A phenylalanine on a helix, with isoleucine and leucine side chains close by, marks this site on UTP--glucose-1-phosphate uridylyltransferase from Pentapetalae. The binder is a nanobody. All structures and binding outcomes here come from computation, and none has been measured.

The target sequence, possibly a single domain of the enzyme, is: MINLGSEFEKISDFLSRFRSIPSIIELDSLTVRGDVWFGENITLKGRVSIAAKPGMKLEIPDGVVIENKDISEAVDM

The starting nanobody is: QVQLQESGGGLVQAGGSLRLSCTTSGLTLNNYILSWFRQAPGEEREFVGAILWLFGSKDYADSVKGRFTISRDNAKNTFYLQMNSLKTEDTAVYYCAAGDWSRGLAEEDFDYWGQGTQVTVSS

The two are predicted to dock like this:
């Protein structure tokens, strides 16, 4: 189950915010809210929630694996 | 072998509604943008709307925004165009198409095409 916020509503907005399609083979659920930008070769596993704080940009670095985590700050990775 | 098949076209009065379907086979849709285009006689084929299959992001042409809605059924590898408040200028052959998400939304960015279904809106 994938739920994206309004920042991903248009395809052009989605494509600008994802540098590559992440691996979701083991993903159960993904929620994304706020101004989030994904790097290349991301892997998402289990239950993942990513929420940028209001007015803030959150960048997910290349090659990151996120498993069963709630991410809200750039340093969480 | 990749195949796209449109259905649901027909004759409808202005103000009416139709729902088009596009069933796909031979593709793993996760990397694909699925799109509707239309072509009226003497016109070039124009973009109507699209969905990014895996994530559900959508775009629509300004001329149909608010009247047309795209949805999908993952279990059937099928996506739909719900057309409401139809106008005579919506009369066209409607095509579904599939292209890799990395290429974009222009006609030349789509590798696979259906044969088209006629929609005629009478006044």
């Amino acid at each position: 189950m994938i739920n994206l916020g309004s920042e991903f509503e248009k395809i052009s907005d989605f494509l600008s915010r994802f540098r590559s399609i992440p691996s979701i083979i083991e993903l159960d659920s993904l929620t994304v809210r706020g101004d989030v930008w994904f790097g290349e070769n991301i892997t998402l596993k289990g239950r993942v929630s990513i929420a940028a704080k209001p007015g803030m940009k959150l960048e997910i670095p290349d090659g990151v694996v996120i498993e069963n985590k709630d991410i809200s700050e750039a340093v969480d990775m | 072998q990749v195949q796209l098949q449109e259905s649901g076209g027909g004759l409808v009065q202005a103000g009416g509604s139709l729902r088009l379907s596009c069933t796909t086979s031979g593709l793993t849709l996760n990397n694909y943008i699925l799109s509707w285009f239309r072509q009226a006689p003497g016109e070039e084929r124009e973009f109507v709307g699209a969905i990014l299959w895996l994530f559900g992001s959508k775009d629509y042409a300004d001329s149909v925004k608010g009247r047309f809605t795209i949805s999908r059924d993952n279990a059937k590898n099928t996506f739909y165009l719900q057309m409401n408040s139809l106008k005579t200028e919506d009369t066209a052959v409607y095509y579904c198409a599939a292209g890799d998400w990395s290429r974009g939304l222009a006609e030349e960015d789509f590798d696979y095409w259906g044969q088209g279904t006629q929609v005629t809106v009478s006044s």

Numbering runs sequentially along each chain, without an antibody scheme. Residues discussed with numbers up to 24 are the target's, and all higher ones are the nanobody's.

That phenylalanine is Phe14. In the starting model it meets the nanobody's Leu52 and Phe55 from CDR2 and Trp101 from CDR3. The target's helical Ile11 lies against Ile33, Leu52, Ser57, Asp59 and Leu105, while Ser57, Lys58 and Asp59 form hydrogen bonds to the target backbone between Phe8 and Ile11. Each design below is made from, and compared with, the best so far, called the incumbent.

The first design changes Leu105 to Asn in CDR3 and is expected to make little difference. Leucine rests against the target's Ile11, whereas the polar asparagine only grazes it, and Leu52 loses its Ile11 contact too. Other nanobody residues also cover Ile11, which may be why the loss is tolerated. The starting design remains the incumbent.

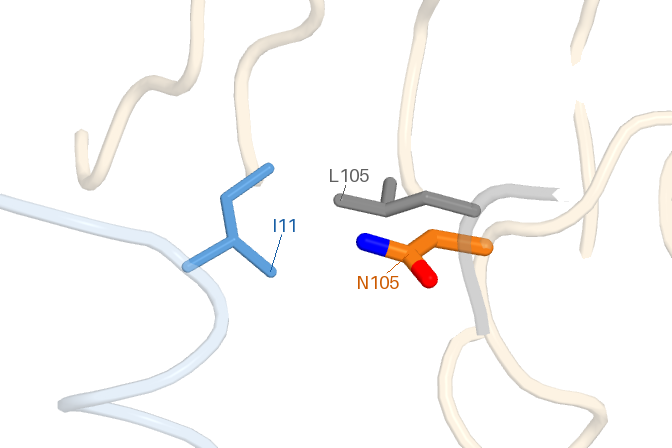
Leu105 to Asn beside the target's Ile11, with the old side chain in gray, the new one in orange and target residues in blue. These views use one predicted model apiece and draw its polar contacts as dashes; some don't hold up in repeat predictions, and the text doesn't count them.

Leu105 to Ile is likewise expected to leave binding about where it is. Isoleucine has the same size and hydrophobic character as leucine, and it lies against the target's Ile11 in the same way. Moving the branch point brings no evident advantage, and Leu105 stays.

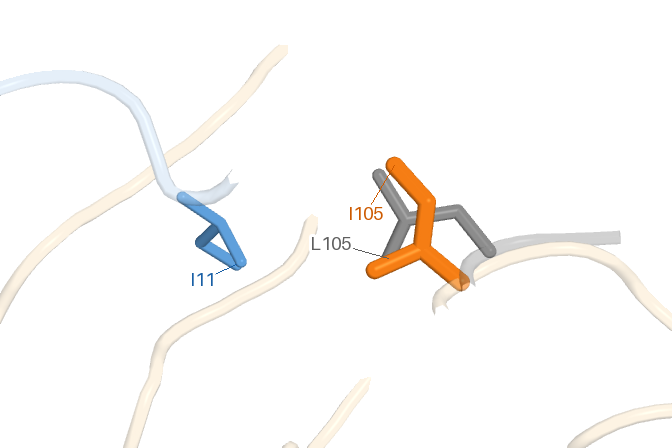
Leu105 to Ile, drawn with the target's Ile11.

Two CDR2 mutations together, Leu52 to Met and Asp59 to Val, are expected to hurt badly. In the incumbent, Leu52 touches the target's Ile11 and Phe14, while Asp59 lies against Lys10 and Ile11 and hydrogen-bonds to the Ile11 backbone. The variant cannot be placed reliably on the target. Methionine is longer and more flexible than leucine, and valine has no polar side chain, so either could be responsible. Neither is kept.

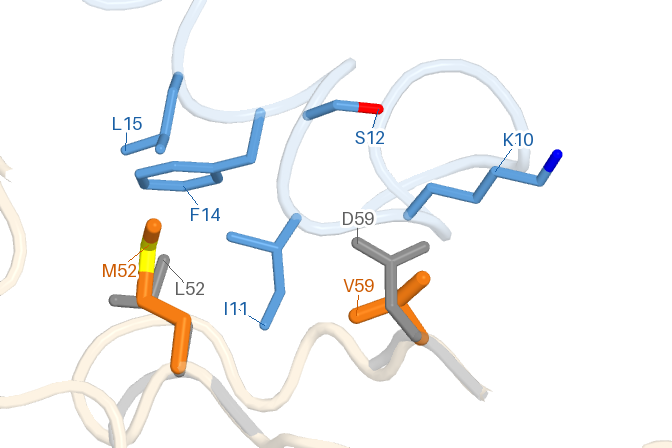
Leu52 to Met and Asp59 to Val, laid onto the incumbent's pose near the target's Lys10, Ile11 and Phe14.

With Glu107 to Ala in CDR3, no real change is expected. Neither side chain makes lasting contact with the target, so removing this negative charge seems to matter little to the interface. The incumbent stands.

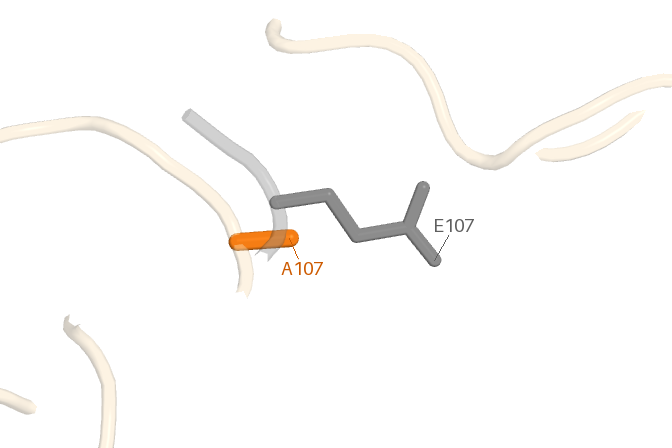
Glu107 to Ala, with no target residue near enough to draw.

The next design pairs Asp59 to Trp in CDR2 with Leu105 to Tyr in CDR3, and it is expected to hurt severely. Both original residues touch the target's Ile11, and the variant has no trustworthy binding pose. Large rings may crowd this area, although the pair does not reveal which mutation does the damage. Both are dropped.

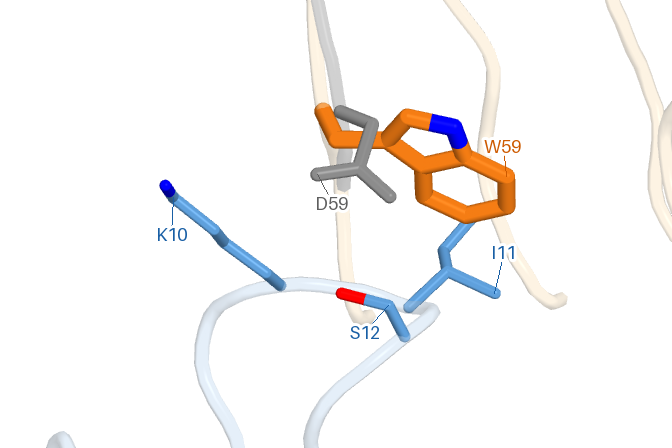
Asp59 to Trp, overlaid on the incumbent's pose with the target's Lys10, Ile11 and Ser12.

Leu54 to Ile, in CDR2, is expected to be roughly neutral. Either side chain sits against Ile24 in a target loop, a natural match between aliphatic groups. Elsewhere, Phe55 loses the target's Pro22 and Trp101 loses its Phe18, with little apparent cost. Leucine is retained.

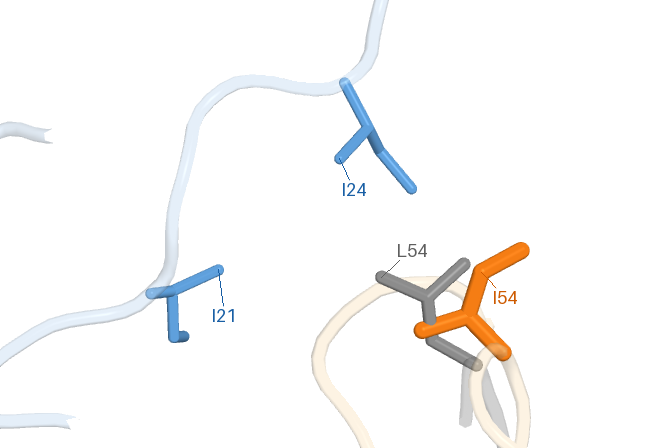
Leu54 to Ile, shown with the target's Ile21 and Ile24.

Changing its neighbor Phe55 to Ile is expected to hurt. The phenyl ring spans the target's strand residues Ile2 and Leu4 as well as Phe14 and Pro22. With isoleucine, the placement of the nanobody becomes uncertain. Hydrophobic character alone seems insufficient here, perhaps because a short, branched side chain cannot bridge strand and helix as a flat ring does. The mutation is discarded.

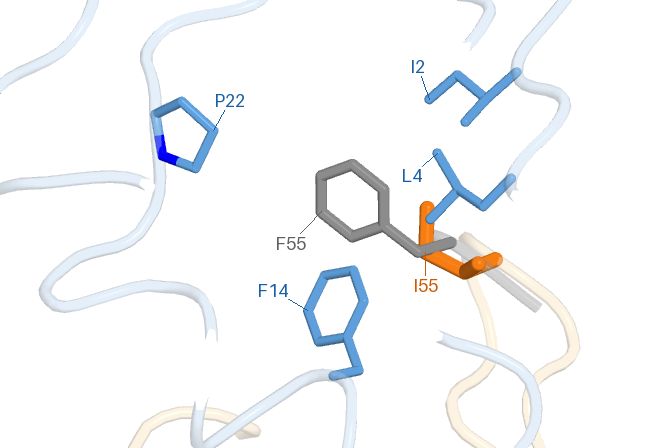
Phe55 to Ile among the target's Ile2, Leu4, Phe14 and Pro22.

A large penalty is predicted for Ala50 to Leu in CDR2. The alanine methyl group just brushes the target's Ile11, and the leucine variant yields no dependable pose. A light contact need not mean there is space to fill: the larger side chain may obstruct Ile11 or displace nearby nanobody residues. Ala50 stays.

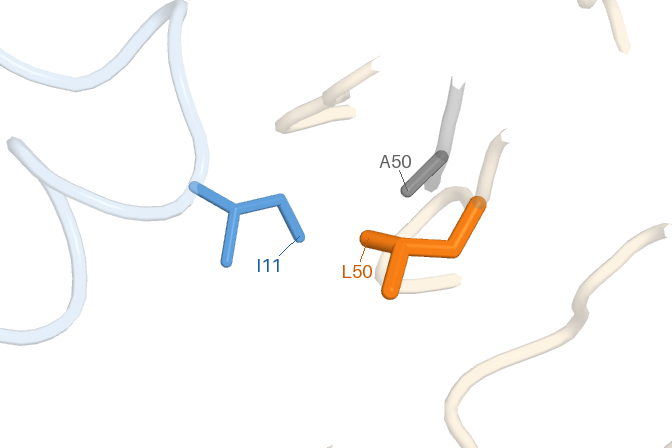
Ala50 to Leu next to the target's Ile11.

Combining Leu29 to Ser in CDR1 with Phe55 to Tyr in CDR2 is expected to help. Position 29 has no persistent target contact in either form. Tyrosine keeps the ring against the target's Ile2, Leu4 and Phe14, though no longer against Pro22. Around it, Asn30 picks up the target's Ile24 as Leu54 lets go of it, Asp59 leaves Lys10, and the framework residue Lys65 is no longer close to that same lysine. Relief of this repulsion between positive charges may contribute, but the gain cannot be assigned to either mutation alone. Both carry forward in the new incumbent.

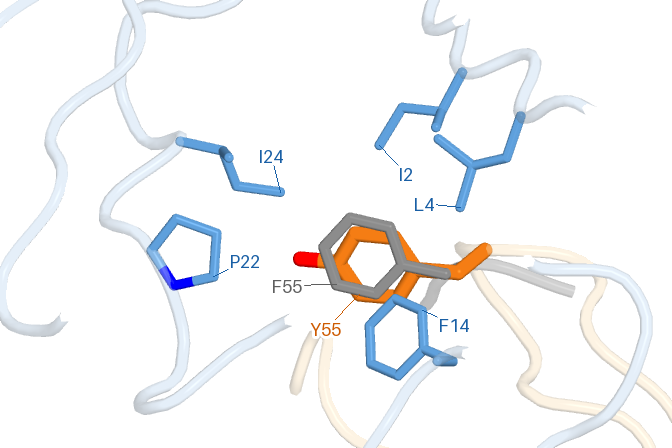
Phe55 to Tyr with the target's Ile2, Leu4, Phe14, Pro22 and Ile24.

In CDR1, Asn31 to Trp is expected to hurt considerably. Asparagine lies against Ile21 in a target loop, and with tryptophan the model settles on no reliable complex. An indole might seem a good partner for isoleucine, but it is probably too bulky for the space available. The incumbent is unchanged.

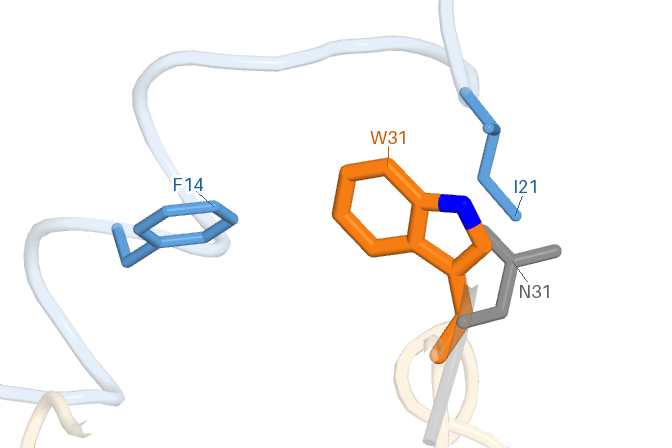
Asn31 to Trp near the target's Phe14 and Ile21.

The CDR3 mutation Trp101 to Phe is expected to help. Phenylalanine reaches the same target residues as tryptophan does in the incumbent: Phe14, Leu15 and Ile21. Meanwhile Asn31 loses its contact with Ile21, and Ile33 its contact with Ile11. The smaller, wholly nonpolar ring may sit more comfortably in this hydrophobic patch, though the contacts alone do not explain the gain. This design becomes the incumbent.

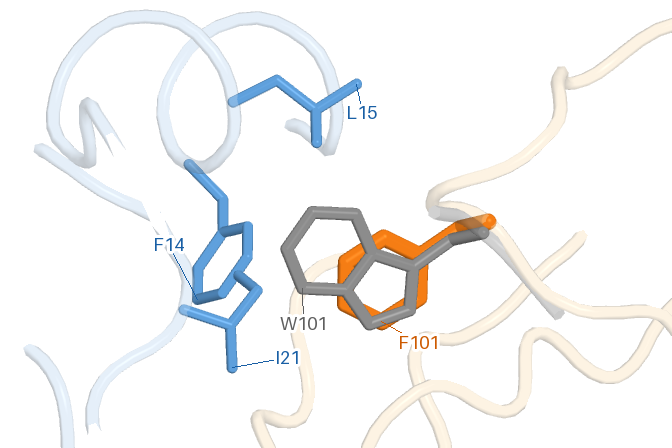
Trp101 to Phe against the target's Phe14, Leu15 and Ile21.

Little change is expected from Lys58 to Thr in CDR2. Lysine bonds backbone to backbone with the target's Glu9, and threonine keeps that hydrogen bond and adds one to Ile11. Because these are main-chain interactions, the exchange of side chains plausibly matters little. Lys58 is kept.

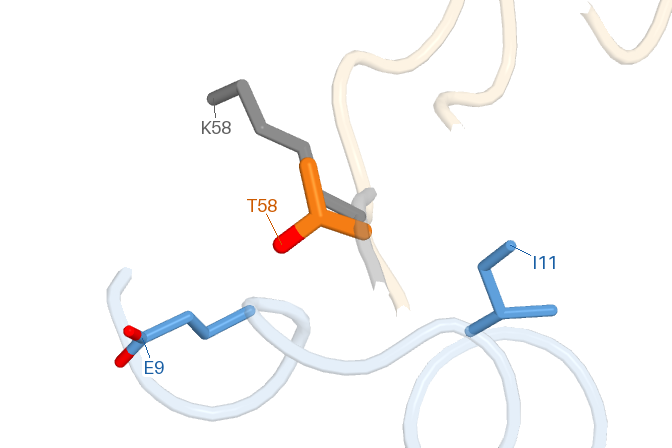
Lys58 to Thr alongside the target's Glu9 and Ile11.

A design with Leu52 to Phe in CDR2 and Phe101 to Ile in CDR3 is expected to hurt greatly. The new ring at 52 still touches the target's Phe14 but trades Ile11 for Ile21. Isoleucine at 101 holds only Leu15, giving up Phe14 and Ile21. Ile33 regains Ile11, and Lys65 again comes near the target's like-charged Lys10. Moving the ring from one loop to the other appears to spoil the fit around Phe14, but the two effects cannot be separated. Neither mutation is adopted.

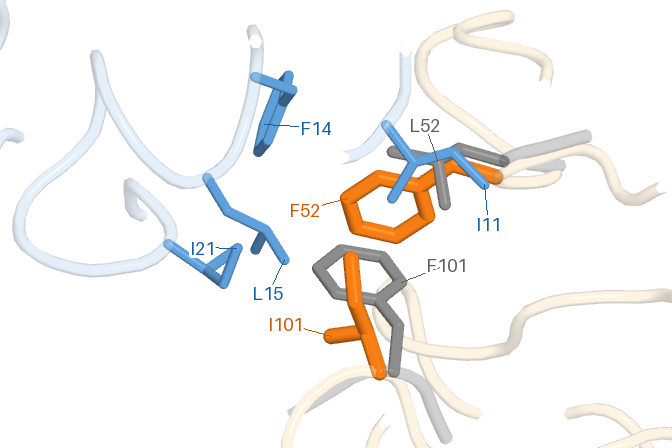
Leu52 to Phe and Phe101 to Ile around the target's Ile11, Phe14, Leu15 and Ile21.

Asp59 to Trp, this time alone, is expected to hurt sharply. The incumbent's aspartate rests on the target's Ile11, and the tryptophan variant finds no credible pose. The indole probably does not fit so near the target backbone. This mutation could therefore account for the earlier result with Leu105 to Tyr, leaving that tyrosine's own effect unknown. Asp59 remains.

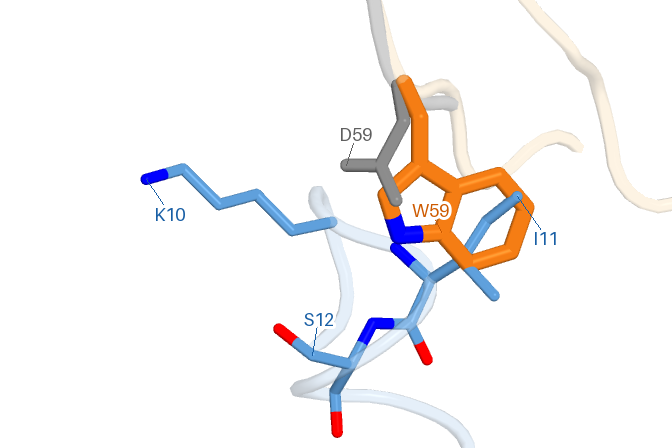
Asp59 to Trp, placed on the incumbent's pose beside the target's Lys10, Ile11 and Ser12.

For Leu52 to Lys with Leu54 to Asn, both in CDR2, the prediction is a steep loss. Leu52 covers the target's Ile11 and Phe14, and Leu54 now lies against its Ile2. The variant's position on the target is unresolved. Setting a charge and an amide against these nonpolar side chains is likely to be costly, though the share of each is unknown. Both leucines stay.

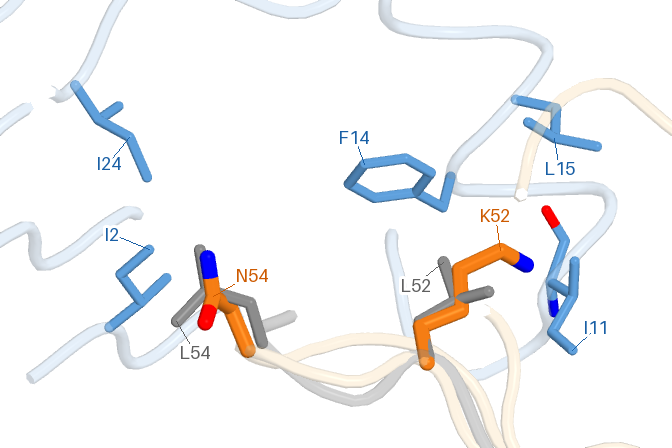
Leu52 to Lys and Leu54 to Asn, superposed on the incumbent's pose with the target's Ile2, Ile11, Phe14 and Ile24.

Leu105 to Asp in CDR3 is expected neither to help nor to hurt appreciably. In this incumbent the leucine only skims the target's Ile11 and Leu15, and aspartate makes no sustained contact. Taken with the asparagine and isoleucine results, this suggests that position 105 contributes little to the interface. The incumbent holds.

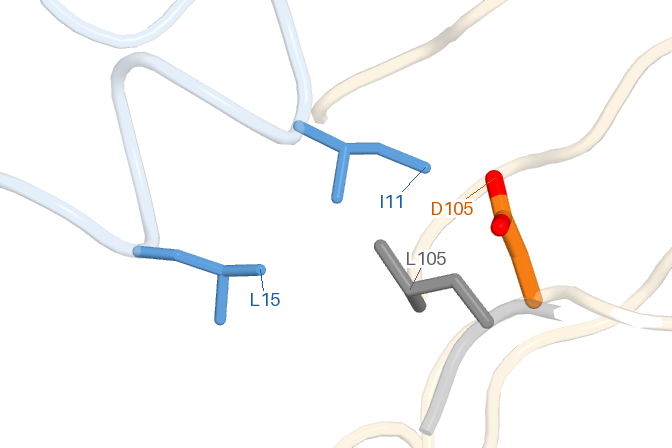
Leu105 to Asp with the target's Ile11 and Leu15.

On its own, Leu52 to Tyr in CDR2 is expected to hurt heavily. Leucine's contacts with the target's Ile11 and Phe14 give way to a model with no reliable pose. Every design that alters position 52 fares poorly, but this one isolates the position. It suggests a snug, nonpolar space that suits leucine's shape and cannot take a long ring tipped with a hydroxyl. Leucine is retained.

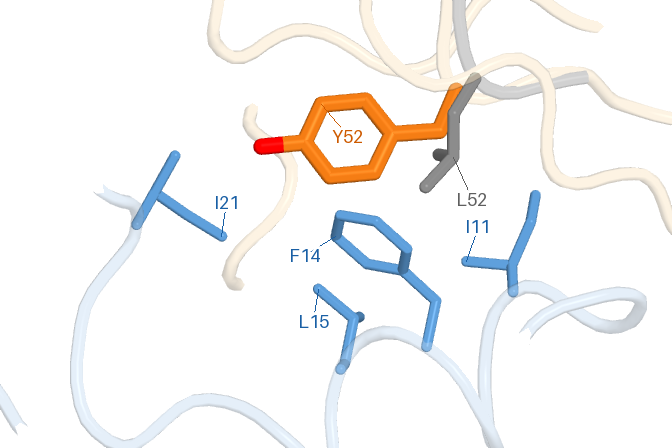
Leu52 to Tyr, laid over the incumbent's pose among the target's Ile11, Phe14, Leu15 and Ile21.

Ser57 to Pro together with Lys58 to Glu, in CDR2, is expected to do major harm. Ser57 hydrogen-bonds to the backbone of the target's Phe8 and touches Ile11, while Lys58 pairs with the Glu9 backbone. The variant cannot be positioned with any certainty. Proline lacks both a hydroxyl and a backbone NH and restricts the chain, and glutamate brings a negative charge near Glu9. Either might disrupt the pairing, and neither is carried forward.

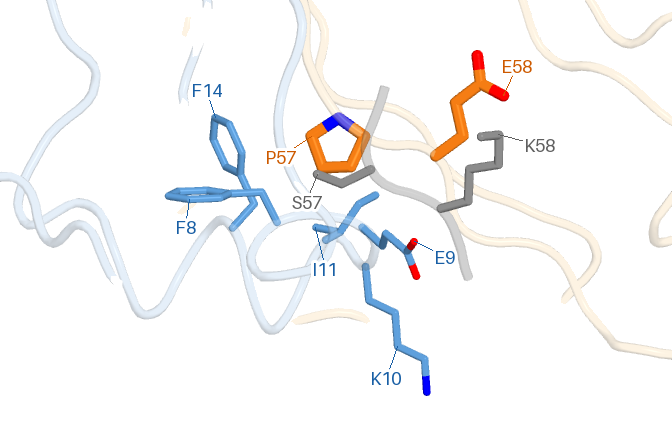
Ser57 to Pro and Lys58 to Glu, set on the incumbent's pose by the target's Phe8, Glu9 and Ile11.

Ser102 to Thr in CDR3 is expected to help. Serine has no stable contact with the target, whereas threonine lightly touches Ile21. Its added methyl group may extend the nonpolar surface beside Phe101, or its branching may steady the loop, but so faint a contact explains the gain only in part. This design takes over as the incumbent.

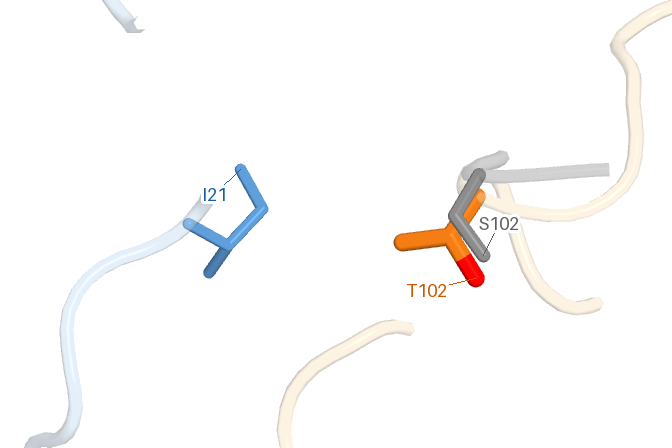
Ser102 to Thr beside the target's Ile21.

The best design overall carries Leu29 to Ser, Phe55 to Tyr, Trp101 to Phe and Ser102 to Thr. It is predicted to bind far better than the starting nanobody, and its interface is modelled with confidence.

Its sequence is: QVQLQESGGGLVQAGGSLRLSCTTSGLTSNNYILSWFRQAPGEEREFVGAILWLYGSKDYADSVKGRFTISRDNAKNTFYLQMNSLKTEDTAVYYCAAGDFTRGLAEEDFDYWGQGTQVTVSS

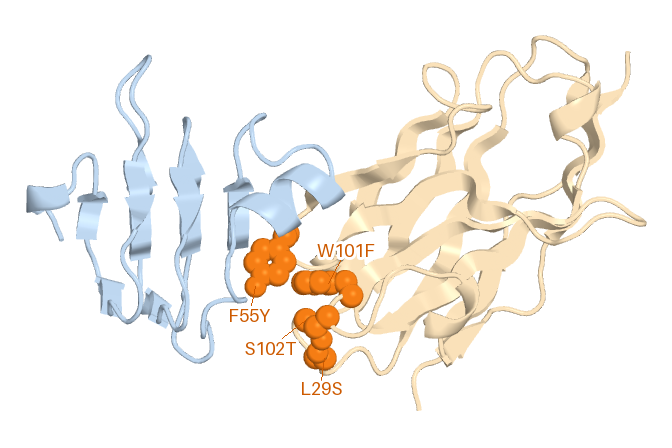
The whole final complex, with the target in pale blue, the nanobody in pale orange and the side chains that differ from the start as orange spheres.

For this target, the predictions favor a closely fitted hydrophobic surround for Phe14. On the nanobody, that means leucine at 52 against Ile11 and Phe14, an aromatic ring at 55 reaching Ile2, Leu4 and Phe14, and phenylalanine in preference to tryptophan at 101 against Phe14, Leu15 and Ile21. At the edges, an aliphatic residue at 54 meets the target's Ile2, Asn30 meets its Ile24, and threonine is preferred to serine at 102.

The predictions also favor preserving the CDR2 stretch that follows the target backbone, with Ser57 bonded to Phe8, the main chain of residue 58 bonded to Glu9 and Ile11, and the compact Asp59 against Ile11. Nanobody positions 58, 105 and 107 tolerate the mutations tested singly there, without gaining from them. They disfavor added bulk at 31, 50, 52 and 59, and the loss of the ring at 55. On the weaker evidence of paired mutations, it also seems best to avoid charged or polar side chains at 52 and 54, proline at 57 and a non-aromatic residue at 101.